# Mutating a minibinder against a Pseudomonas histidine phosphatase family protein

Target sequence: MLIRHEERCDHSSNPCLGPDEGITIIGGQRAKETGIHLKAYFDFDDTDVFTSPMTRTVQTSDFMLGNASLLSDREAICGNDIVDKLLEHKNSGRNLIVMTHNTCMKDLIRSSGYRHSWSPEYGSLLFAKTTSKNKIQIVGTLNADDFPKYPSSI

Starting minibinder: DIEKAAIKLLKELIEALKNGEISDDEARELYEIIEESLEKNPSPEAKRLRVAFIMLMMKNDKKNN

The two are predicted to dock like this:
């Protein structure tokens, strides 16, 4: 699963959570809400979580997932070899989540032959499966607001 | 209309996948066709079915997720 970081503070008029290179306060709340929905479907004890080292991806993963390993750089799981990089981080019998950027998600879309019309929004999710030791197949995409809004949800 | 037809097809696709009437590969190919017919901001029911389909697909094989 690849996830785009939440709303950049330096590209928004909304209040900042922290530094300008991070996410907005609203972005942090959306990340937390998305995390509540994901925990209803996935056991995070059986999930390896990585984040790119940028403030915006780290902040998003902290609110959404709570337990992320830091990648060496922004491009670590990105580019034309992204399928190989994902397979190197995938452990059999465990889920893999990578908190990343729109450009890296587009690289996976291109490398897997999935629909080219989808542009990842802030907090959007790209779901995929391994079909062999050398291939990844995209199952589908969700935006953060595709999840139902619960009146009693925090 | 087009969205009502897509919702009906999504419901049928989800049931067929649950009942083992189609393979995961067949379901994914049909889903991609149905999703192409939807507007960029579909109704809440279409969104719920999108979530339900994706999560059903992800549930079938944790080994590959």
């Amino acid at each position: 699963m690849l996830i785009r970081h939440e709303e950049r503070c330096d590209h928004s008029s909304n209040p900042c959570l922290g530094p300008d290179e991070g996410i907005t306060i609203i972005g942090g709340q959306r990340a937390k809400e998305t995390g509540i929905h994901l925990k209803a479907y996935f056991d995070f004890d059986d999930t390896d979580v990585f984040t790119s080292p940028m403030t915006r991806t780290v902040q998003t993963s902290d609110f959404m997932l709570g337990n992320a390993s830091l990648l060496s750089d922004r491009e670590a799981i990105c580019g034309n070899d992204i399928v190989d990089k994902l397979l190197e981080h995938k452990n059999s019998g465990r889920n893999l989540i990578v908190m990343t950027h729109n450009t890296c998600m587009k690289d996976l879309i291109r490398s897997s032959g999935y629909r080219h019309s989808w542009s990842p929004e802030y907090g959007s999710l790209l779901f995929a499966k391994t079909t062999s030791k050398n291939k990844i197949q995209i199952v589908g995409t969700l935006n953060a607001d595709d999840f139902p809004k619960y009146p009693s949800s925090i | 209309d087009i969205e009502k037809a897509a919702i009906k097809l999504l419901k049928e696709l989800i049931e067929a996948l649950k009942n083992g009437e189609i393979s995961d590969d067949e379901a994914r190919e049909l889903y991609e066709i149905i999703e192409e017919s939807l507007e960029k901001n579909p109704s809440p029911e279409a969104k719920r079915l999108r979530v339900a389909f994706i999560m059903l697909m992800m549930k079938n094989d944790k080994k590959n997720n």

All structures and binding effects described here come from computation rather than measurement.

## Valine 51 to leucine

In the binder's third helix, Val51 rests against target Leu142, Asp146 and Phe147. Leucine here is predicted to weaken binding. It keeps Phe147 and reaches target Tyr41 but leaves the other two, suggesting that its shape fits this largely hydrophobic site less well.

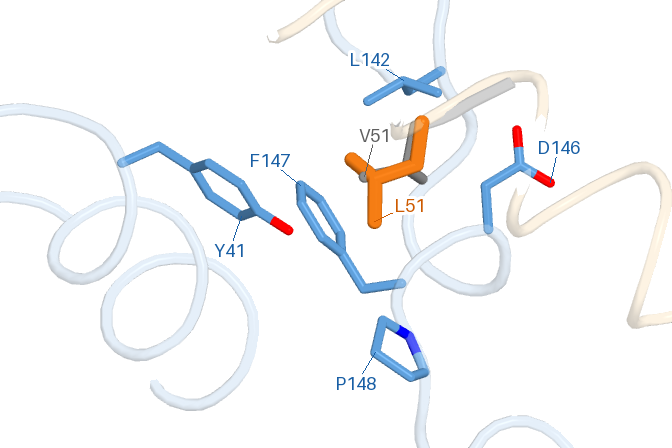
Valine 51 to leucine near target Tyr41, Leu142 and Phe147, with the old side chain gray, the new one orange and target residues blue. Here and below, any dashes link polar atoms that lie close in one sampled model; the text counts only contacts that most of the models share.

## Tyrosine 31 to histidine

Tyr31, in the binder's second helix, only grazes target Val139. With histidine, predicted affinity decreases. The light contact persists, but hydrogen bonds from binder Arg28 and Asn65 to the target disappear, so the effect may be indirect.

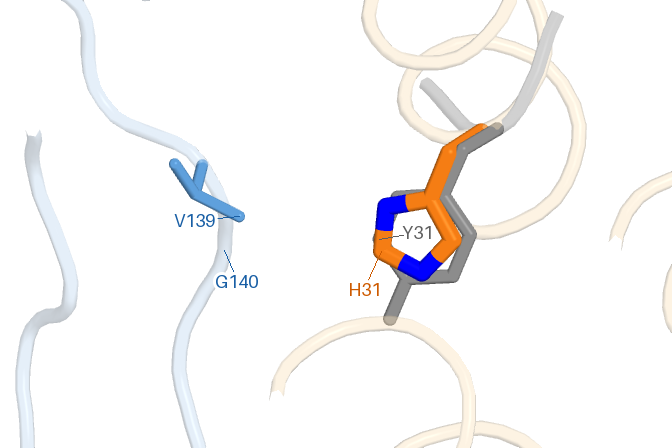
Tyrosine 31 to histidine beside target Val139 and Gly140.

## Lysine 47 to methionine and asparagine 64 to histidine

Binder Lys47, in the third helix, forms a salt bridge with target Asp145 and lies against Asp146, while Asn64, in the tail, hydrogen-bonds to target Thr130. The double mutant is predicted to bind far more weakly. Met47 still touches Asp146 but cannot form a salt bridge, and His64 has no stable partner. Lost charge pairing plausibly contributes, although the mutations are not separated.

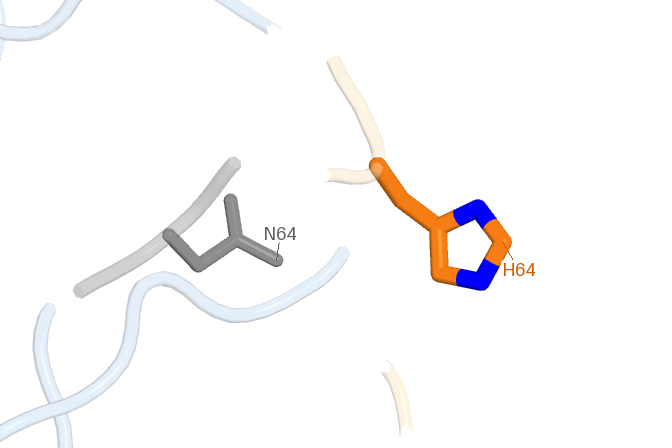
Asparagine 64 to histidine, with the old binder superimposed on the new pose.

## Methionine 57 to aspartate and asparagine 64 to histidine

Met57, in the binder's third helix, touches target Val139 and makes a backbone hydrogen bond to target Lys129. Mutating it together with Asn64, the partner of target Thr130, is predicted to destabilize the complex. Asp57 keeps both contacts and adds a salt bridge to Lys129, while His64 again detaches. A charge beside hydrophobic Val139 may be costly, but either mutation could be responsible.

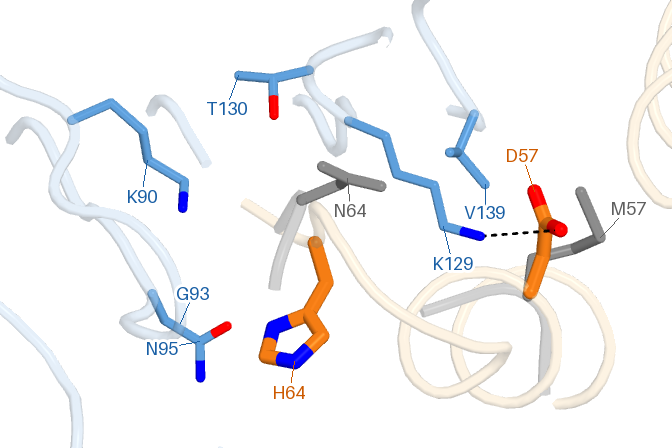
Methionine 57 to aspartate and asparagine 64 to histidine, with target Lys129, Thr130 and Val139.

## Lysine 63 to isoleucine and asparagine 64 to leucine

These binder tail residues hydrogen-bond to target Lys90 and Thr130, respectively. Replacing both leaves predicted affinity about the same, and the starting design is retained. Neither new residue holds a contact, and binder Asn65 also releases Lys90. These tail bonds therefore seem dispensable, and losing those of Asn64 is unlikely to explain the previous two steps alone.

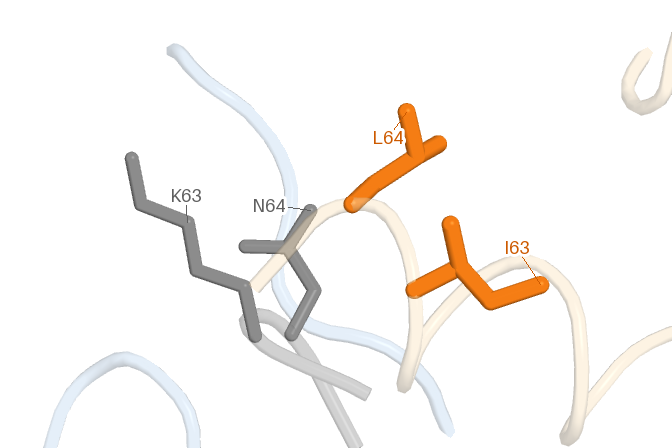
Lysine 63 to isoleucine and asparagine 64 to leucine, with the old binder overlaid on the new pose.

## Tyrosine 31 to glutamine

This step returns to binder Tyr31 and its marginal contact with target Val139. Glutamine is predicted to weaken binding and makes no lasting contact. Since histidine also fares worse, the large tyrosine ring may support the binder's own packing.

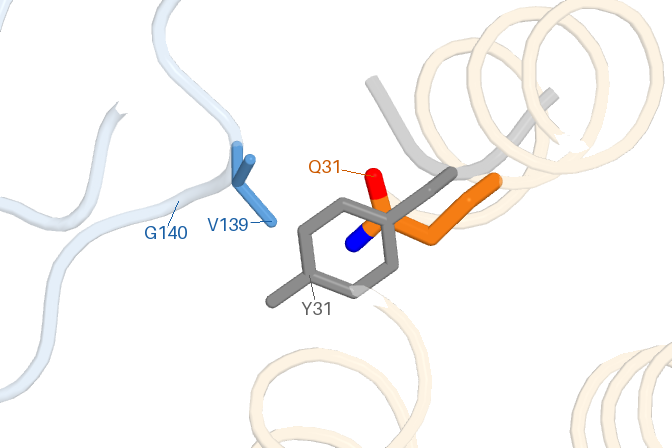
Tyrosine 31 to glutamine near target Val139 and Gly140.

## Lysine 62 to histidine

Lys62, in the binder's tail, forms a salt bridge with target Asp46. Predicted binding is essentially unchanged with histidine, which is not adopted. It merely brushes target Gly93 and Asn95, so the lost bridge probably contributes little.

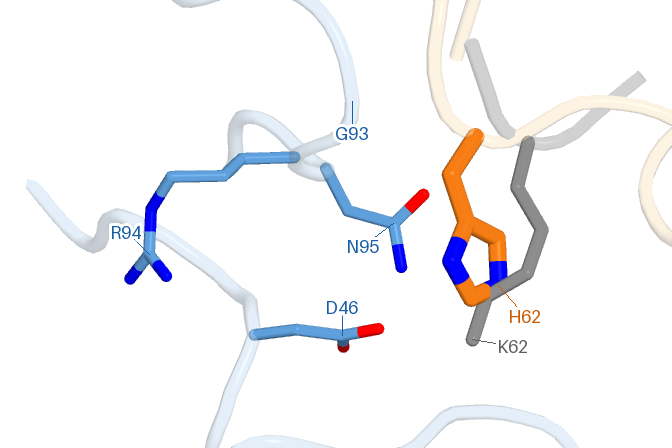
Lysine 62 to histidine among target Asp46, Gly93, Arg94 and Asn95.

## Asparagine 65 to lysine

The binder's last residue, Asn65, makes a backbone hydrogen bond to target Lys90. With lysine, predicted affinity falls. That bond disappears, as does one between binder Asn64 and target Thr130. Such losses were tolerated earlier, so repulsion from Lys90 is a possible alternative explanation.

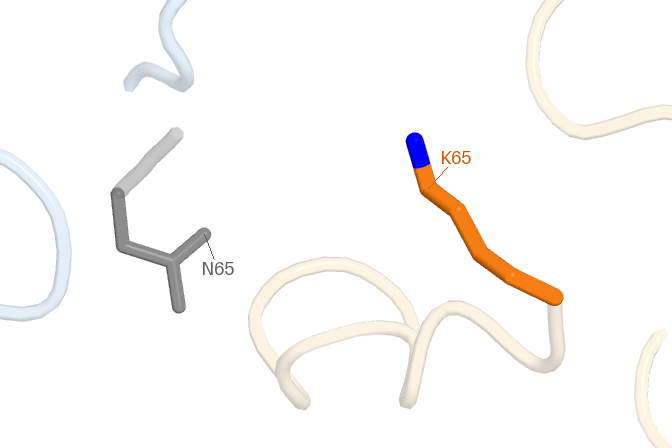
Asparagine 65 to lysine, with the old binder superimposed on the new pose.

## Arginine 50 to valine

Arg50, in the binder's third helix, lies against target Leu142 and pairs with target Asp146. Valine has no appreciable effect on predicted binding and is not kept. It scarcely reaches Leu142, but binder Lys47 switches its salt bridge from Asp145 to Asp146, which may compensate.

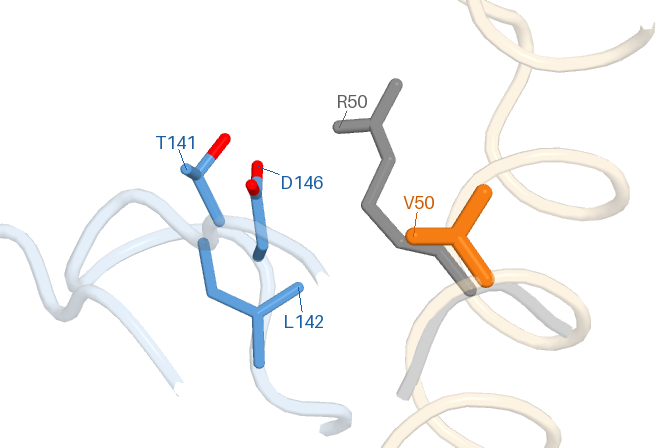
Arginine 50 to valine beside target Thr141, Leu142 and Asp146.

## Lysine 47 to histidine and arginine 50 to leucine

These binder residues form the salt bridges to target Asp145 and Asp146. Mutating both is predicted to destabilize the complex greatly, and no reliable binding pose emerges. Together with the previous step, this suggests that the acidic patch needs a positive partner, although neither substitution is tested alone.

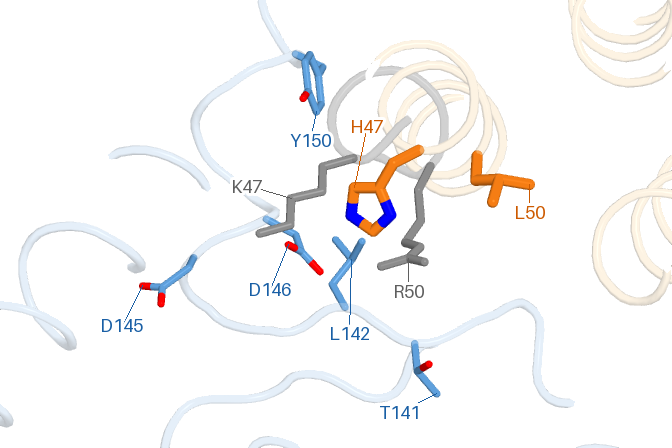
Lysine 47 to histidine and arginine 50 to leucine near target Leu142, Asp145 and Asp146.

## Glutamate 39 to methionine

Glu39, in the binder's second helix, has no persistent target contact. Methionine is predicted to strengthen binding, and this variant becomes the best design so far. Met39 settles against target Trp118, whose aromatic ring probably suits a flexible hydrophobic chain better than a carboxylate. Binder Glu32 and Glu35 also gain hydrogen bonds to the same target loop, at Arg115 and Tyr114.

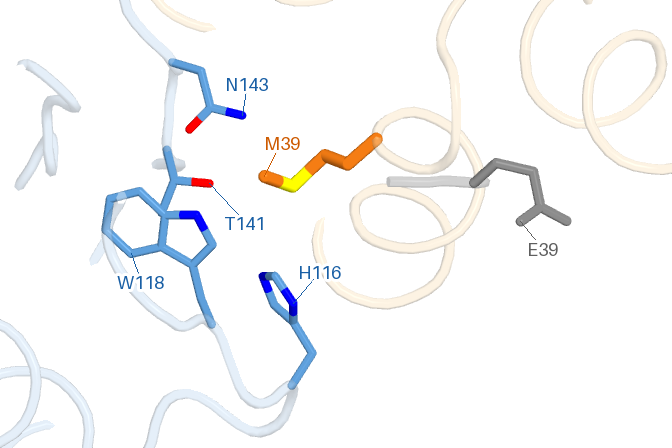
Glutamate 39 to methionine near target His116 and Trp118, with the old binder overlaid on the new pose.

## Glutamate 32 to alanine and lysine 47 to arginine

In the Met39 design, binder Glu32 lies against target Tyr114 and Arg115, bonding to the latter's backbone, while Lys47 pairs with target Asp145 and touches Asp146. Predicted affinity increases with the two mutations, and both are carried forward. Ala32 retains only Tyr114. Arg47 keeps a hydrogen bond to the Asp145 backbone and moves the salt bridge to Asp146. Its broad charged group may suit these aspartates, but the gain cannot be assigned to either mutation.

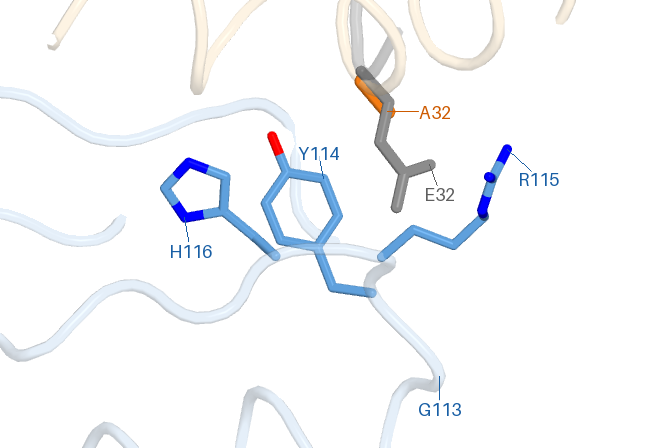
Glutamate 32 to alanine beside target Tyr114, Arg115 and His116.

## Glutamate 36 to aspartate

Glu36, in the binder's second helix, contacts target His116 and hydrogen-bonds to Ser117. The aspartate variant is predicted to bind more weakly. Asp36 bonds to His116 instead, and binder Ala32 and Glu35 lose target contacts, perhaps because the shorter side chain shifts the helix.

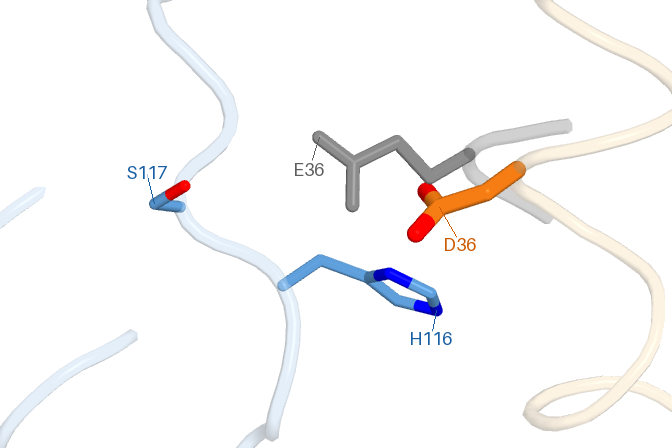
Glutamate 36 to aspartate with target His116 and Ser117.

## Asparagine 60 to tyrosine

Asn60 follows the binder's third helix and has no steady partner on the target. Tyrosine is predicted to weaken binding sharply. It finds no partner either, while binder Arg28, Ala32 and Glu35 lose packing contacts. The cause of these distant losses is unclear.

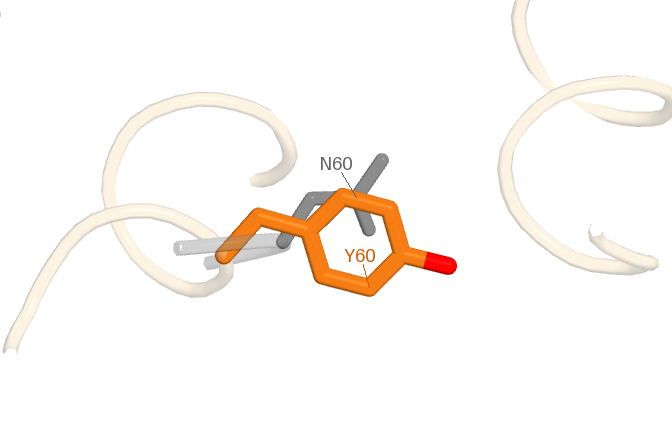
Close-up of asparagine 60 to tyrosine in the binder.

## Aspartate 24 to threonine and valine 51 to isoleucine

Asp24, in the binder's second helix, initially paired with target Lys129 but now has no stable contact, while Val51 still touches target Leu142, Asp146 and Phe147. The double mutant is predicted to bind more tightly and becomes the best design so far. Thr24 makes no lasting contact. Ile51 trades Asp146 for target Tyr41 and, unlike leucine, keeps both Leu142 and Phe147. A larger side chain with valine's β-branching may fill the site better, although Thr24 could also contribute.

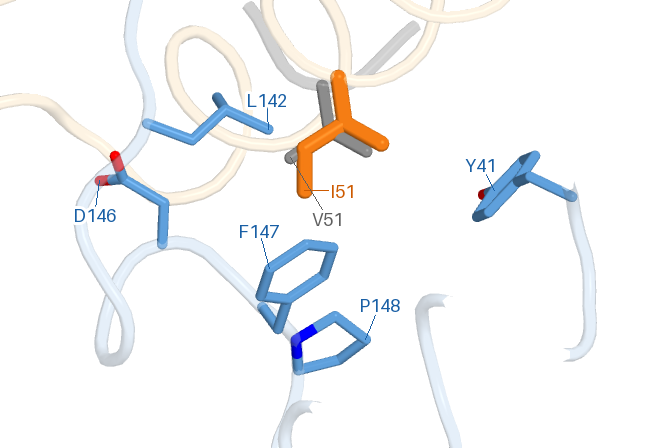
Valine 51 to isoleucine among target Tyr41, Leu142, Asp146 and Phe147.

## Asparagine 19 to serine and methionine 57 to isoleucine

Asn19, in the binder's first helix, has no regular target contact, whereas Met57 engages target Lys129 and Val139. With both mutated, predicted affinity decreases. Ser19 remains unengaged, and Ile57 keeps Val139 but loses the backbone bond to Lys129, which binder Met58 also leaves. Methionine's flexibility may matter, though the serine's effect is not isolated.

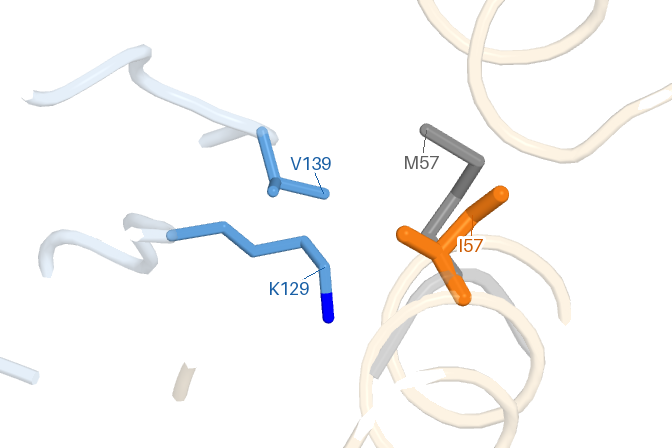
Methionine 57 to isoleucine beside target Lys129 and Val139.

## Arginine 28 to tyrosine

Arg28, in the binder's second helix, now lies against target Tyr114 and Val139 and hydrogen-bonds to the backbone of Ile138 and Val139. Tyrosine is predicted to destabilize the complex substantially. It keeps the Ile138 bond but exchanges the other partners for target Arg115 and Gln137. A rigid ring probably cannot reproduce arginine's multiple bonds along this strand.

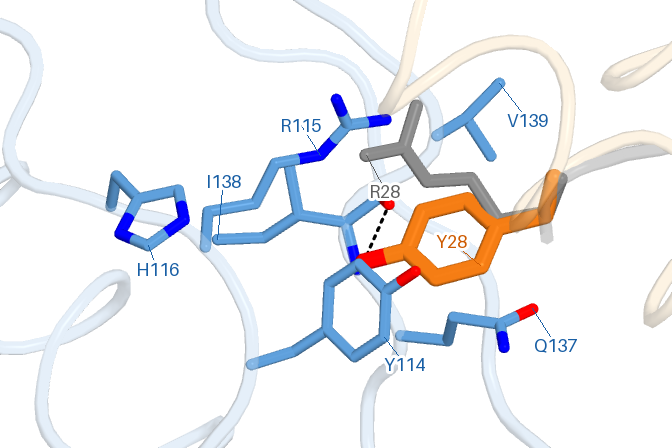
Arginine 28 to tyrosine among target Tyr114, Arg115, Gln137, Ile138 and Val139.

## Lysine 59 to tyrosine

Lys59, at the start of the binder's tail, holds no steady target contact. The tyrosine variant is predicted to bind much more weakly. Tyr59 is also unengaged, but target Lys129 leaves binder Met57, Met58 and Asp61 for Thr24 and Asp25, suggesting an indirect rearrangement.

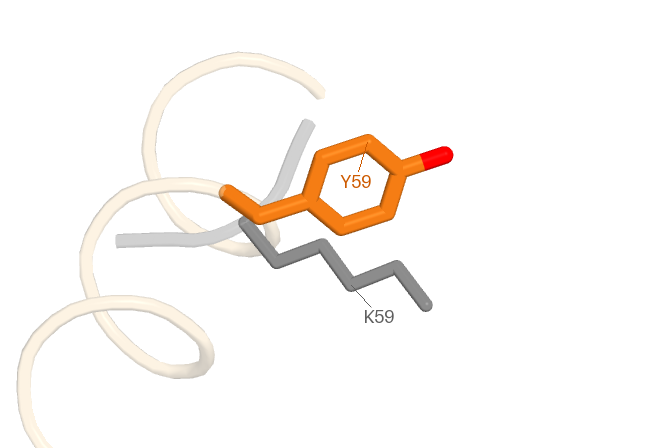
Close-up of lysine 59 to tyrosine in the binder.

## The final design and the target's preferences

The best design overall carries Thr24, Ala32, Met39, Arg47 and Ile51, and is predicted to bind far more tightly than the start, with a confidently modelled interface.

Final sequence: DIEKAAIKLLKELIEALKNGEISTDEARELYAIIEESLMKNPSPEARRLRIAFIMLMMKNDKKNN

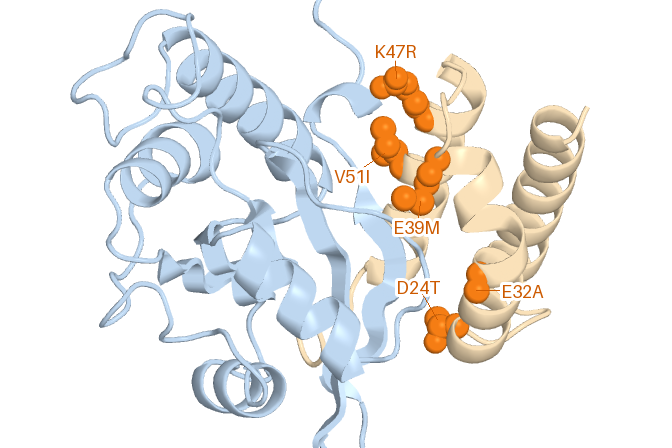
The final complex, with the target pale blue, the binder pale orange and side chains that differ from the start as orange spheres.

The predictions favor a hydrophobic face on the binder's third helix. Ile51, Ile54, Met55 and Met58 cover target Tyr41, Phe42, Phe127, Val139, Leu142 and Phe147, although only position 51 of these is varied. Beside them, the favored designs keep methionine at 57 and positive charge facing target Asp145 and Asp146, with arginines at 47 and 50 in the final design.

On the binder's second helix, the predictions favor arginine at 28 for bonding to the target backbone, methionine at 39 against target Trp118, tyrosine at 31 and glutamate at 36. Binder Glu35 adds bonds to target Tyr114 and His116.

The predictions disfavor removing both positive charges at binder positions 47 and 50, and placing leucine at 51, lysine at 65 or tyrosine at 28, 59 or 60. Tail positions 62 to 64 tolerate some substitutions despite their modelled contacts, whereas 59 and 60 are sensitive without steadily touching the target.